# Designing a nanobody against a CRM domain-containing protein

The target was a CRM domain-containing protein from an Oscillospiraceae bacterium.

Target sequence: MTSKERAALRGQANTIEPLFQVGKGGLSDTLISQVVDALNKRELIKLKVLLESSPITPREAADEIAKQTDSEVIQVVGGSMIFYKYNPELHQAEKTKSKKNSTKTKGKPKKK

Starting nanobody (both chains numbered sequentially): QVQLQESGGGLVQAGGSLRLSCAASGSGNSFFRMGWYRQAPGKQRELVAVIRVIYTNYADSVKGRFTISRDNAKNTVYLQMDSLRPEDTAVYYCNAASYSRDDKEYWGQGTQVTVSS

The two are predicted to dock like this:
Amino acid sequence: MTSKERAALRGQANTIEPLFQVGKGGLSDTLISQVVDALNKRELIKLKVLLESSPITPREAADEIAKQTDSEVIQVVGGSMIFYKYNPELHQAEKTKSKKNSTKTKGKPKKK
Amino acid sequence: QVQLQESGGGLVQAGGSLRLSCAASGSGNSFFRMGWYRQAPGKQRELVAVIRVIYTNYADSVKGRFTISRDNAKNTVYLQMDSLRPEDTAVYYCNAASYSRDDKEYWGQGTQVTVSS
Repeated sequence: MTSKERAALRGQANTIEPLFQVGKGGLSDTLISQVVDALNKRELIKLKVLLESSPITPREAADEIAKQTDSEVIQVVGGSMIFYKYNPELHQAEKTKSKKNSTKTKGKPKKK
Repeated sequence: QVQLQESGGGLVQAGGSLRLSCAASGSGNSFFRMGWYRQAPGKQRELVAVIRVIYTNYADSVKGRFTISRDNAKNTVYLQMDSLRPEDTAVYYCNAASYSRDDKEYWGQGTQVTVSS
């Protein structure tokens, strides 16, 4: 990822609300699963560490979440953490207007 | 709730240009995807251009002629349409996907673009 792209991601993230909070329970399997699902759909998300209740620091949480979700940490400021994960399937569907999938489905003769 | 309002449509000669705007109003929502679709009479609605996070994608038929952009501070997405052709004639719809927890998708009412030869 270029520094220009990273700066653009930070700029976009300024306007988004934290999607999930990390608190007393820390980094549960449930939280990680929710983060994976959110990244797969949204690609860029913000999470917040509840500093008064979290057993780990925002930097520690960000590094571990990024590791477990295979995402990039874009920024950690105060309790806010920003993650990015490109999902090629979302962009491929919007990039191609090819009829190959429907032609392939329709053009395959059935030998039955 | 969020409402999307398109503007900038109209009648234009082939080879001309139009700039469509779509402003999102309502609560201070952010969007991870904003885009433009179009529907010509008797045809299915088709994707024209989309901006997802910071990356753009275009239908092959408009690449090099149309440019999508957004202004996050205004929650507004634009479609600059250059070198317009009669086959670009359609109702153009704005679409946006919100960061809200319910994964809400919103559609505008549409704006007519008519390109005369």

Every structure and binding outcome here was predicted from a modelled interface, and none was measured.

## 1. R52N and I54L

R52N with I54L made the binder far less sticky toward the target in the model. In CDR2, Arg52 had formed a salt bridge with target Glu94 and a hydrogen bond to the target's Lys41 backbone, while Ile54 lay against target Glu5, Ala8 and Leu9. The mutant could not be placed reliably. Asparagine lacks arginine's reach and charge, a plausible but untested explanation.

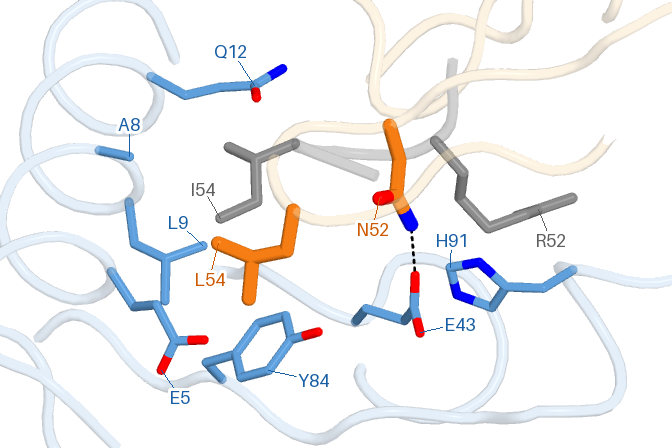
R52N and I54L near target Glu5, Leu9, Glu43 and His91, with old side chains gray, new ones orange and target residues blue. These views use one predicted model apiece and draw its polar contacts as dashes; the text counts only contacts that most of the models share.

## 2. V53T and Y55S

V53T with Y55S was a predicted loss for binding. In CDR2, Val53 had touched target Leu44, and Tyr55 had hydrogen-bonded to target Glu5 while resting against Tyr86 and His91. No dependable complex emerged. Both substitutions reduced nonpolar surface, so either could have been responsible.

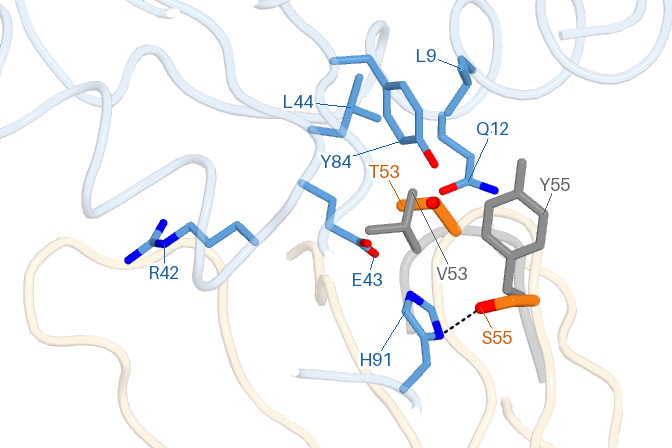
V53T and Y55S near target Leu44, Tyr84 and His91.

## 3. F32Y and R52T

F32Y with R52T left the binder less potent in the prediction. In CDR1, Tyr32 kept phenylalanine's contacts with target Lys41 and Arg42. Thr52, short and neutral, touched only target His91, giving up arginine's salt bridge and hydrogen bond. The binder shifted, and its Leu47 and Val50 left target Glu94. These changes pointed toward position 52 without isolating it.

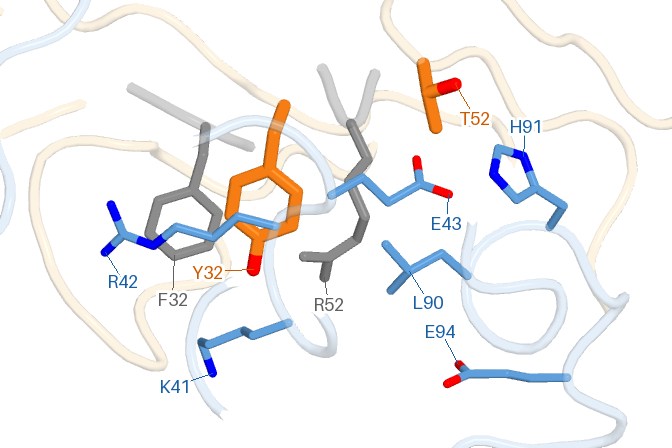
F32Y and R52T with target Lys41, Arg42, His91 and Glu94.

## 4. I54L and S100D

Following I54L and S100D, the binder was expected to bind about as tightly as the working design, which was retained. Leu54 met target Leu9 and Tyr84, trading one hydrophobic fit for another. In CDR3, Asp100 lost serine's backbone hydrogen bond to target Arg42. Either both substitutions were tolerated or their effects cancelled.

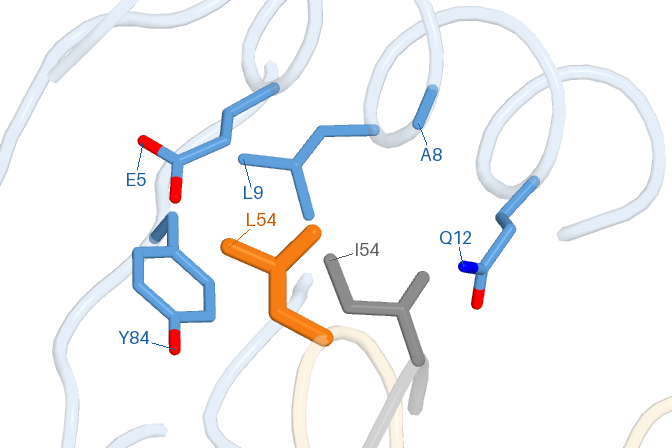
I54L with target Glu5, Ala8, Leu9 and Tyr84.

## 5. Y58I

Y58I was predicted to roughly preserve affinity and was not kept. Tyr58 in CDR2 had made no lasting target contact, and isoleucine only grazed target Ser98. Although the binder shifted, this position seemed to contribute little.

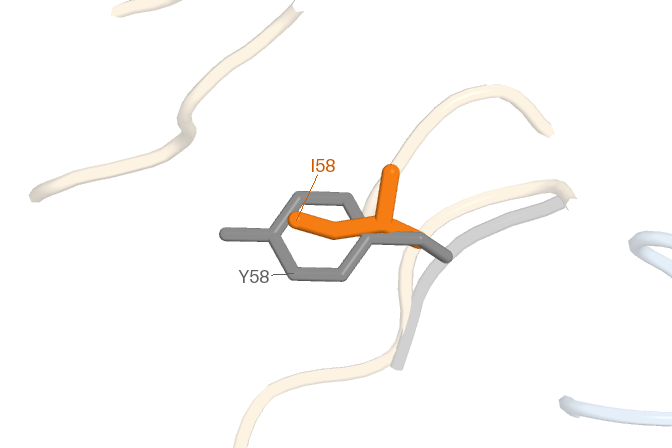
Y58I, with no target residue close enough to be drawn.

## 6. Y99L

With Y99L, computed affinity fell sharply. Tyr99 in CDR3 had lain against target Ile16 and Arg42, hydrogen-bonding to Arg42 through its own backbone and also to the target's Leu44 backbone. The leucine mutant had no trustworthy placement. A branched side chain probably fitted this site less well than a flat ring.

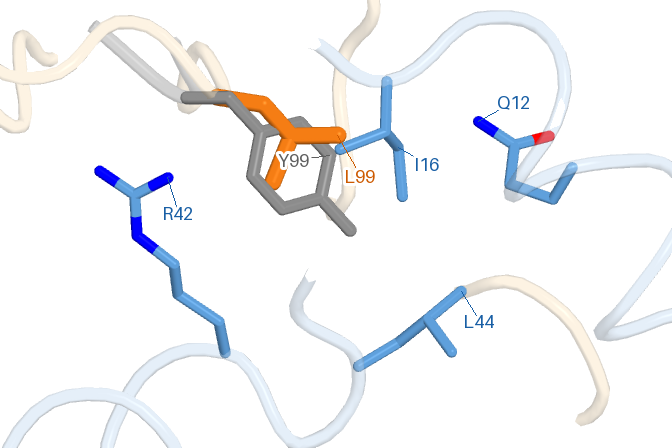
Y99L with target Gln12, Ile16, Arg42 and Leu44.

## 7. S100F

S100F made the modelled binder less sticky. Phenylalanine lost serine's backbone hydrogen bond to target Arg42 and found no stable contact. Binder Arg52 exchanged its hydrogen bond to target Lys41 for a salt bridge with Glu43, and binder Val53 left target Leu44. Since Asp100 had lost the same Arg42 bond without evident cost, wider disturbance from the bulky ring seemed the likelier cause.

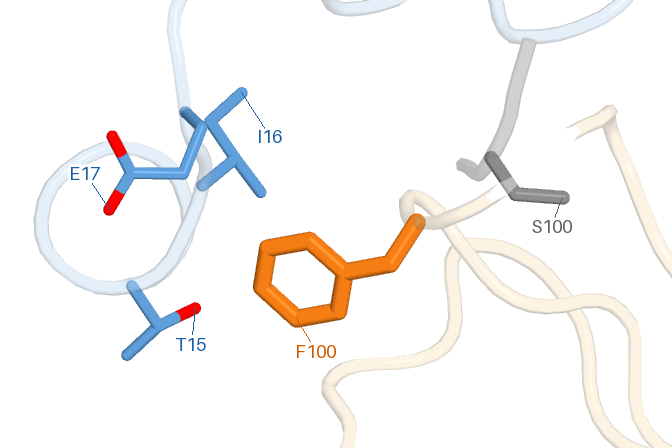
S100F near target Thr15, Ile16 and Glu17.

## 8. Y99F

Y99F was a large predicted gain for binding, and this mutant became the working design. Removing the hydroxyl ended the hydrogen bond to the target's Leu44 backbone, but the ring now nestled against target Gln12, Ile16 and Leu44, and the backbone bond to Arg42 survived. The binder shifted, bringing its Ile54 to target Tyr84 and its Arg101 to target Leu19. This largely hydrophobic site apparently preferred a ring with no polar tip.

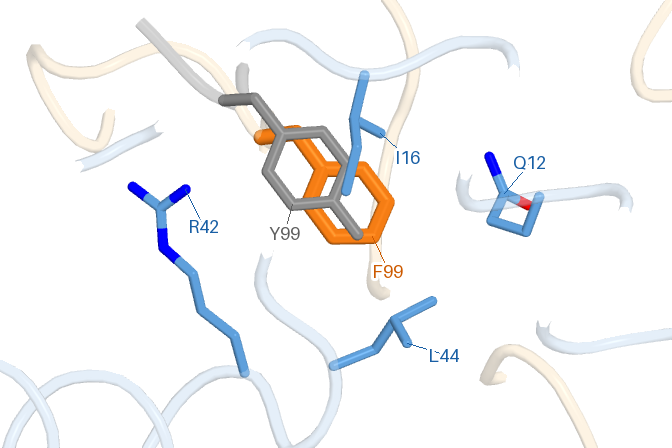
Y99F with target Gln12, Ile16, Arg42 and Leu44.

## 9. N29S and D103G

N29S with D103G made the binder more potent in the prediction, and both were carried forward. Position 29 in CDR1 made no lasting contact before or after. In CDR3, Gly103 gave up aspartate's salt bridges with target Lys41 and Arg42, while binder Arg101 gained a backbone hydrogen bond to Arg42. Glycine may have let the loop settle better, although its effect was not separated from that of N29S.

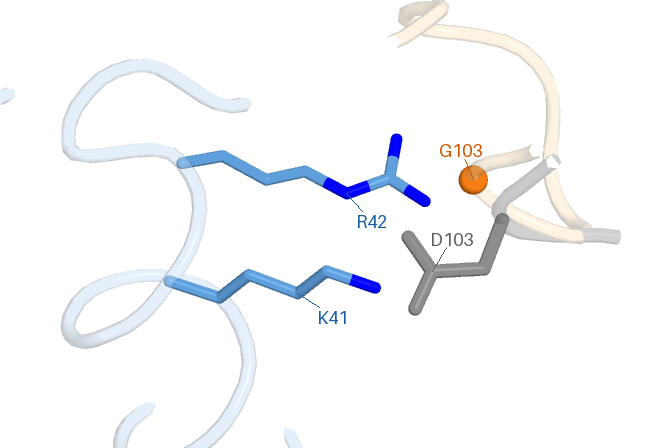
D103G with target Lys41 and Arg42.

## 10. F99T

Following F99T, the binder was expected to bind less tightly. Threonine kept target Ile16 and the backbone bond to Arg42 but lost Gln12 and Leu44. It was probably too small to fill the site, and new contacts from binder Phe31, Val53 and Asn57 did not compensate.

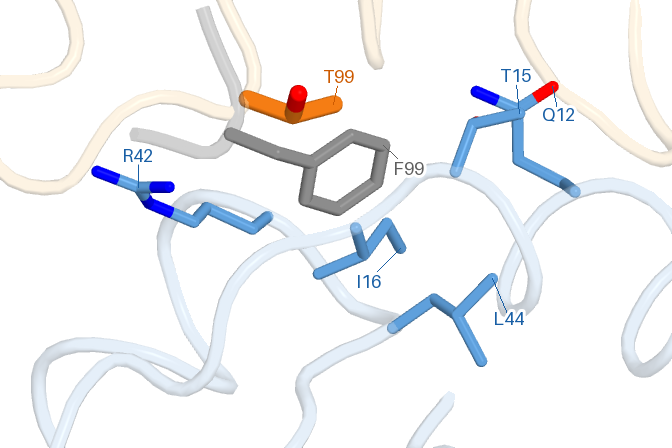
F99T with target Gln12, Ile16, Arg42 and Leu44.

## 11. V50I and D102P

V50I with D102P was predicted to reduce affinity greatly. Val50 in CDR2 had rested against target Glu94, and Asp102 in CDR3 had only brushed target Arg42. The model found no convincing complex. Isoleucine might have crowded the interface, or proline might have distorted the loop.

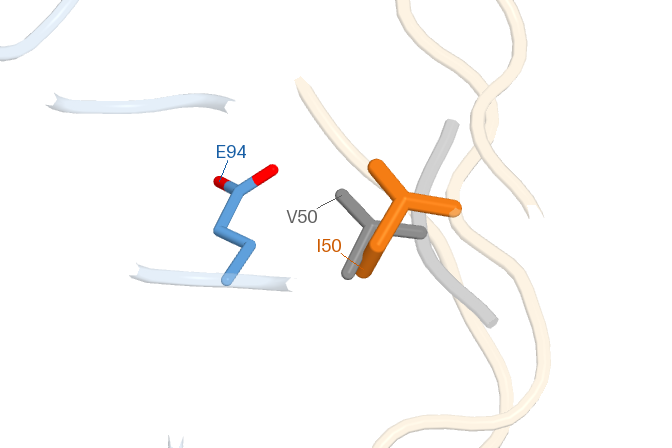
V50I beside target Glu94.

## 12. R52D and R101W

With R52D and R101W, computed affinity dropped steeply, and the mutant's placement was uncertain. Arg52 had paired with target Glu94, which aspartate would tend to repel. Arg101 in CDR3 had touched target Leu19 and bonded through its backbone to target Arg42, an arrangement that bulky tryptophan could have upset.

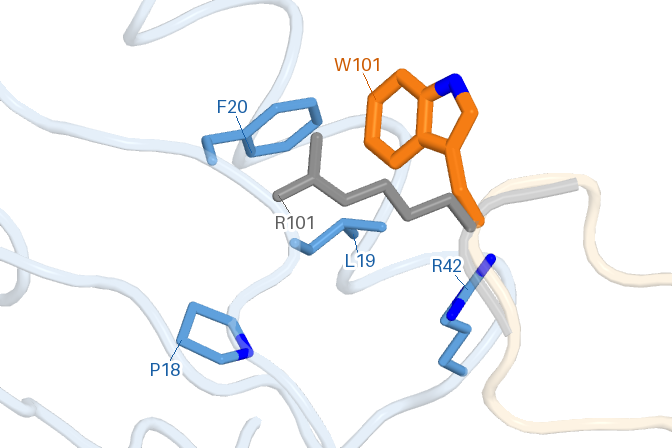
R101W, laid onto the earlier design's pose, near target Pro18, Leu19, Phe20 and Arg42.

## 13. F99Y and G103D

F99Y with G103D made the modelled binder much less sticky. These reversions restored Tyr99's hydrogen bond to the target's Leu44 backbone and Asp103's salt bridges with target Lys41 and Arg42. However, binder Arg101 lost its hold on target Leu19 and Arg42. The restored polar contacts apparently counted for less than the fit they displaced.

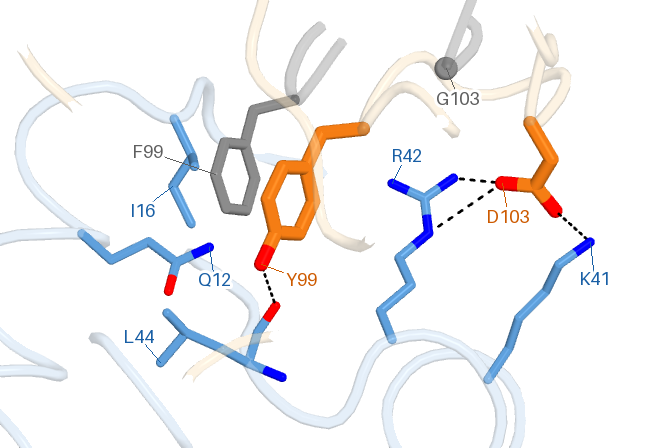
F99Y and G103D with target Ile16, Lys41, Arg42 and Leu44.

## 14. F32N and S100I

F32N with S100I was a large predicted loss for binding, with no reliable complex to inspect. Phe32 had lain against target Lys41 and Arg42, whose long aliphatic stems suit an aromatic ring, and Ser100 had bonded through its backbone to Arg42. Losing the ring, enlarging position 100, or both could have been the cause.

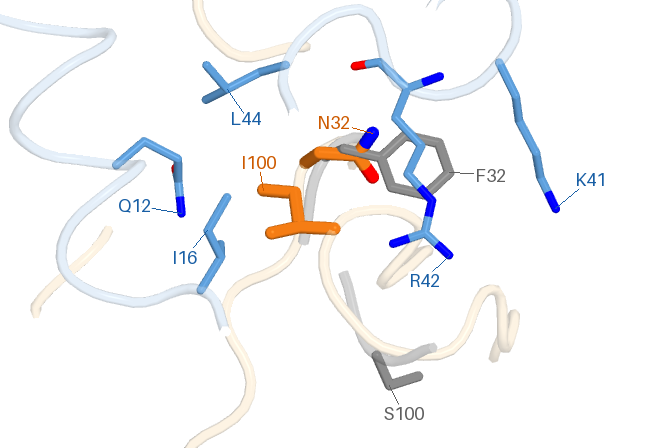
F32N and S100I, laid onto the earlier design's pose, near target Ile16, Lys41 and Arg42.

## 15. F31Y and N57E

F31Y with N57E left the binder less potent in the prediction. Position 31 in CDR1 only skimmed target Gln12 with either ring. In CDR2, Asn57 had hydrogen-bonded to target His91 and Glu94 and touched Lys95, whereas Glu57 held only His91. Binder Val50 also left target Glu94. Repulsion between the glutamates was a reasonable inference.

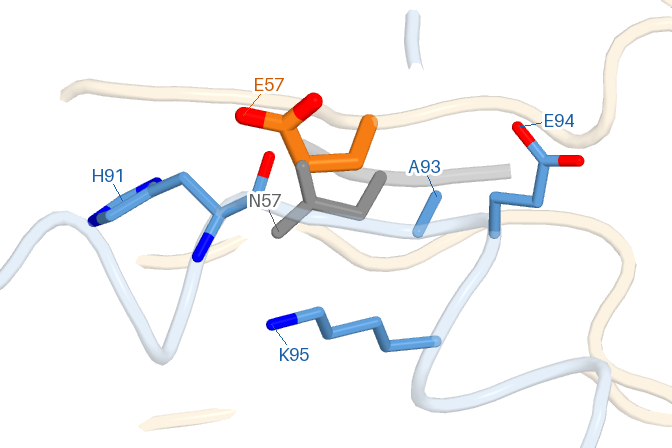
N57E with target His91, Glu94 and Lys95.

## 16. I54L and Y55H

Following I54L and Y55H, the binder was expected to bind more tightly, and this mutant became the working design. Leu54 kept contact with target Glu5, Leu9 and Tyr84, and His55 with target Tyr86 and His91. Binder Val53 gained target Tyr84 and a backbone hydrogen bond to Gln12, and binder Asn57 settled against target His91, although Phe99 left Gln12. The pair may have seated CDR2 more snugly, but neither substitution was tested alone.

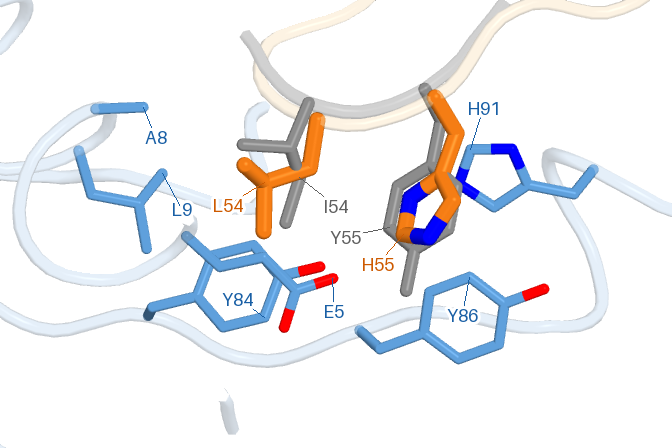
I54L and Y55H with target Glu5, Leu9, Tyr84, Tyr86 and His91.

## 17. Y58E and F99I

Y58E with F99I was predicted to reduce affinity markedly. Position 58 remained at the fringe, near target Lys95. Ile99 kept target Ile16 and the backbone bond to Arg42 but lost Leu44, while binder Val53 lost packing against target Gln12 and Tyr84. This fitted the earlier preference for phenylalanine, though the added charge could also have contributed.

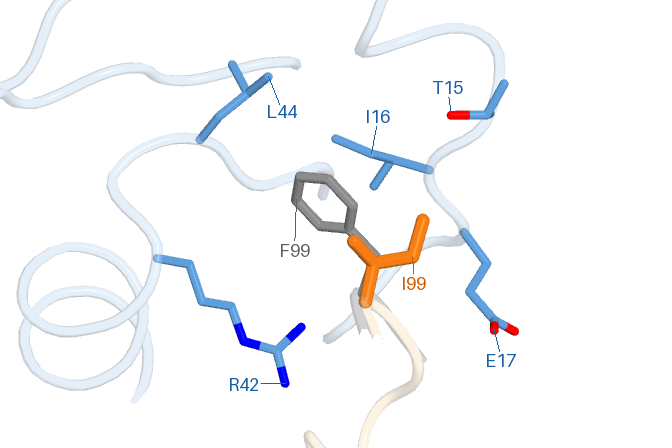
F99I with target Ile16, Arg42 and Leu44.

## 18. V53T and L54N

With V53T and L54N, computed affinity fell a long way, and the binder could not be positioned with confidence. Val53 and Leu54 had together covered target Leu9, Leu44 and Tyr84. Polar replacements would probably pay to shed water there without finding enough hydrogen-bonding partners.

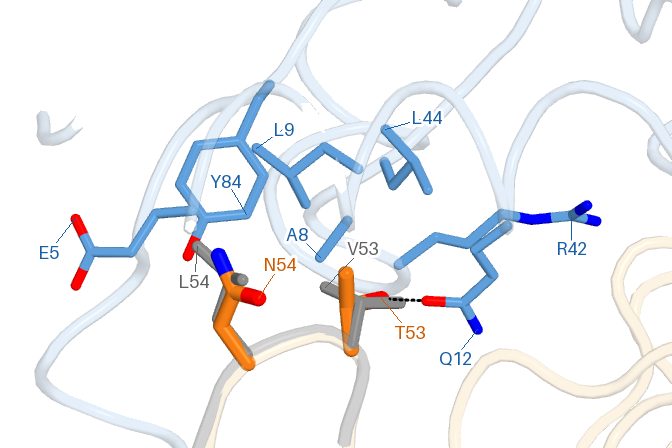
V53T and L54N with target Leu9, Gln12, Leu44 and Tyr84.

## 19. R52T and H55Y

R52T with H55Y made the modelled binder less sticky. Tyr55 met target Tyr86 and His91, as histidine had. Thr52 again touched only target His91, losing Lys41, Leu90 and Glu94. The binder shifted, and its Arg33, Leu47 and Val50 all left target Glu94. The resemblance to mutant 3 suggested that Arg52 anchored this side of the interface.

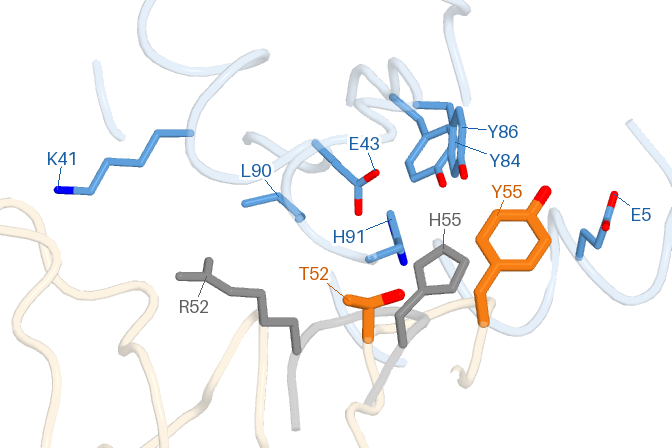
R52T and H55Y with target Lys41, Tyr86, Leu90 and His91.

## The final design

The best design was mutant 16, carrying N29S, I54L, Y55H, Y99F and D103G. It was predicted to bind far better than the starting nanobody, with a confidently modelled interface.

Final sequence: QVQLQESGGGLVQAGGSLRLSCAASGSGSSFFRMGWYRQAPGKQRELVAVIRVLHTNYADSVKGRFTISRDNAKNTVYLQMDSLRPEDTAVYYCNAASFSRDGKEYWGQGTQVTVSS

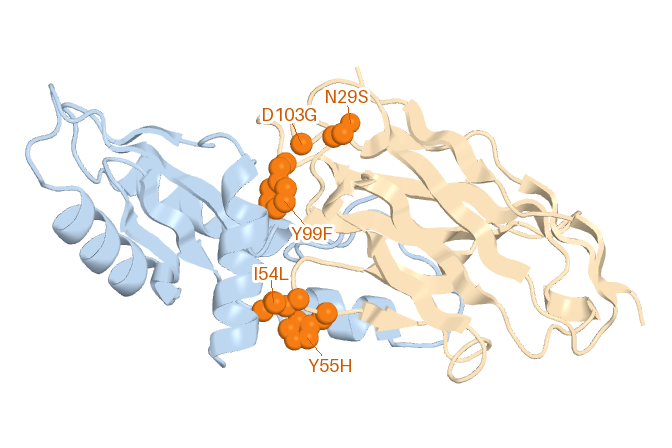
The final complex, with the target pale blue, the binder pale orange and side chains that differ from the start as orange spheres.

## What this target wanted from a binder

The clearest predicted preference was for phenylalanine at binder position 99, against target Ile16 and Leu44. Tyrosine, leucine and threonine were each less favored. The backbones of binder residues 99 and 100 held target Arg42, with Arg101 reaching target Pro18 and Leu19.

In CDR2, the predictions favored nonpolar residues at 53 and 54 over target Leu9, Leu44 and Tyr84, and a ring at 55 against target Tyr86 and His91. The best combination was Val53, Leu54 and His55. Target Glu94 was served by the positive charges of binder Arg33 and Arg52 and the neutral amide of Asn57, while binder Phe32 covered target Lys41 and Arg42.

The predictions argued against bulky hydrophobic residues at 100. With less certainty, because the substitutions came in pairs, they also disfavored replacing Arg52, making 53 and 54 polar, removing the ring at 32, or placing an acid at 57. Glycine at 103, together with Ser29, was favored despite the lost salt bridges, suggesting that a well-seated CDR3 mattered more than pairing every charge.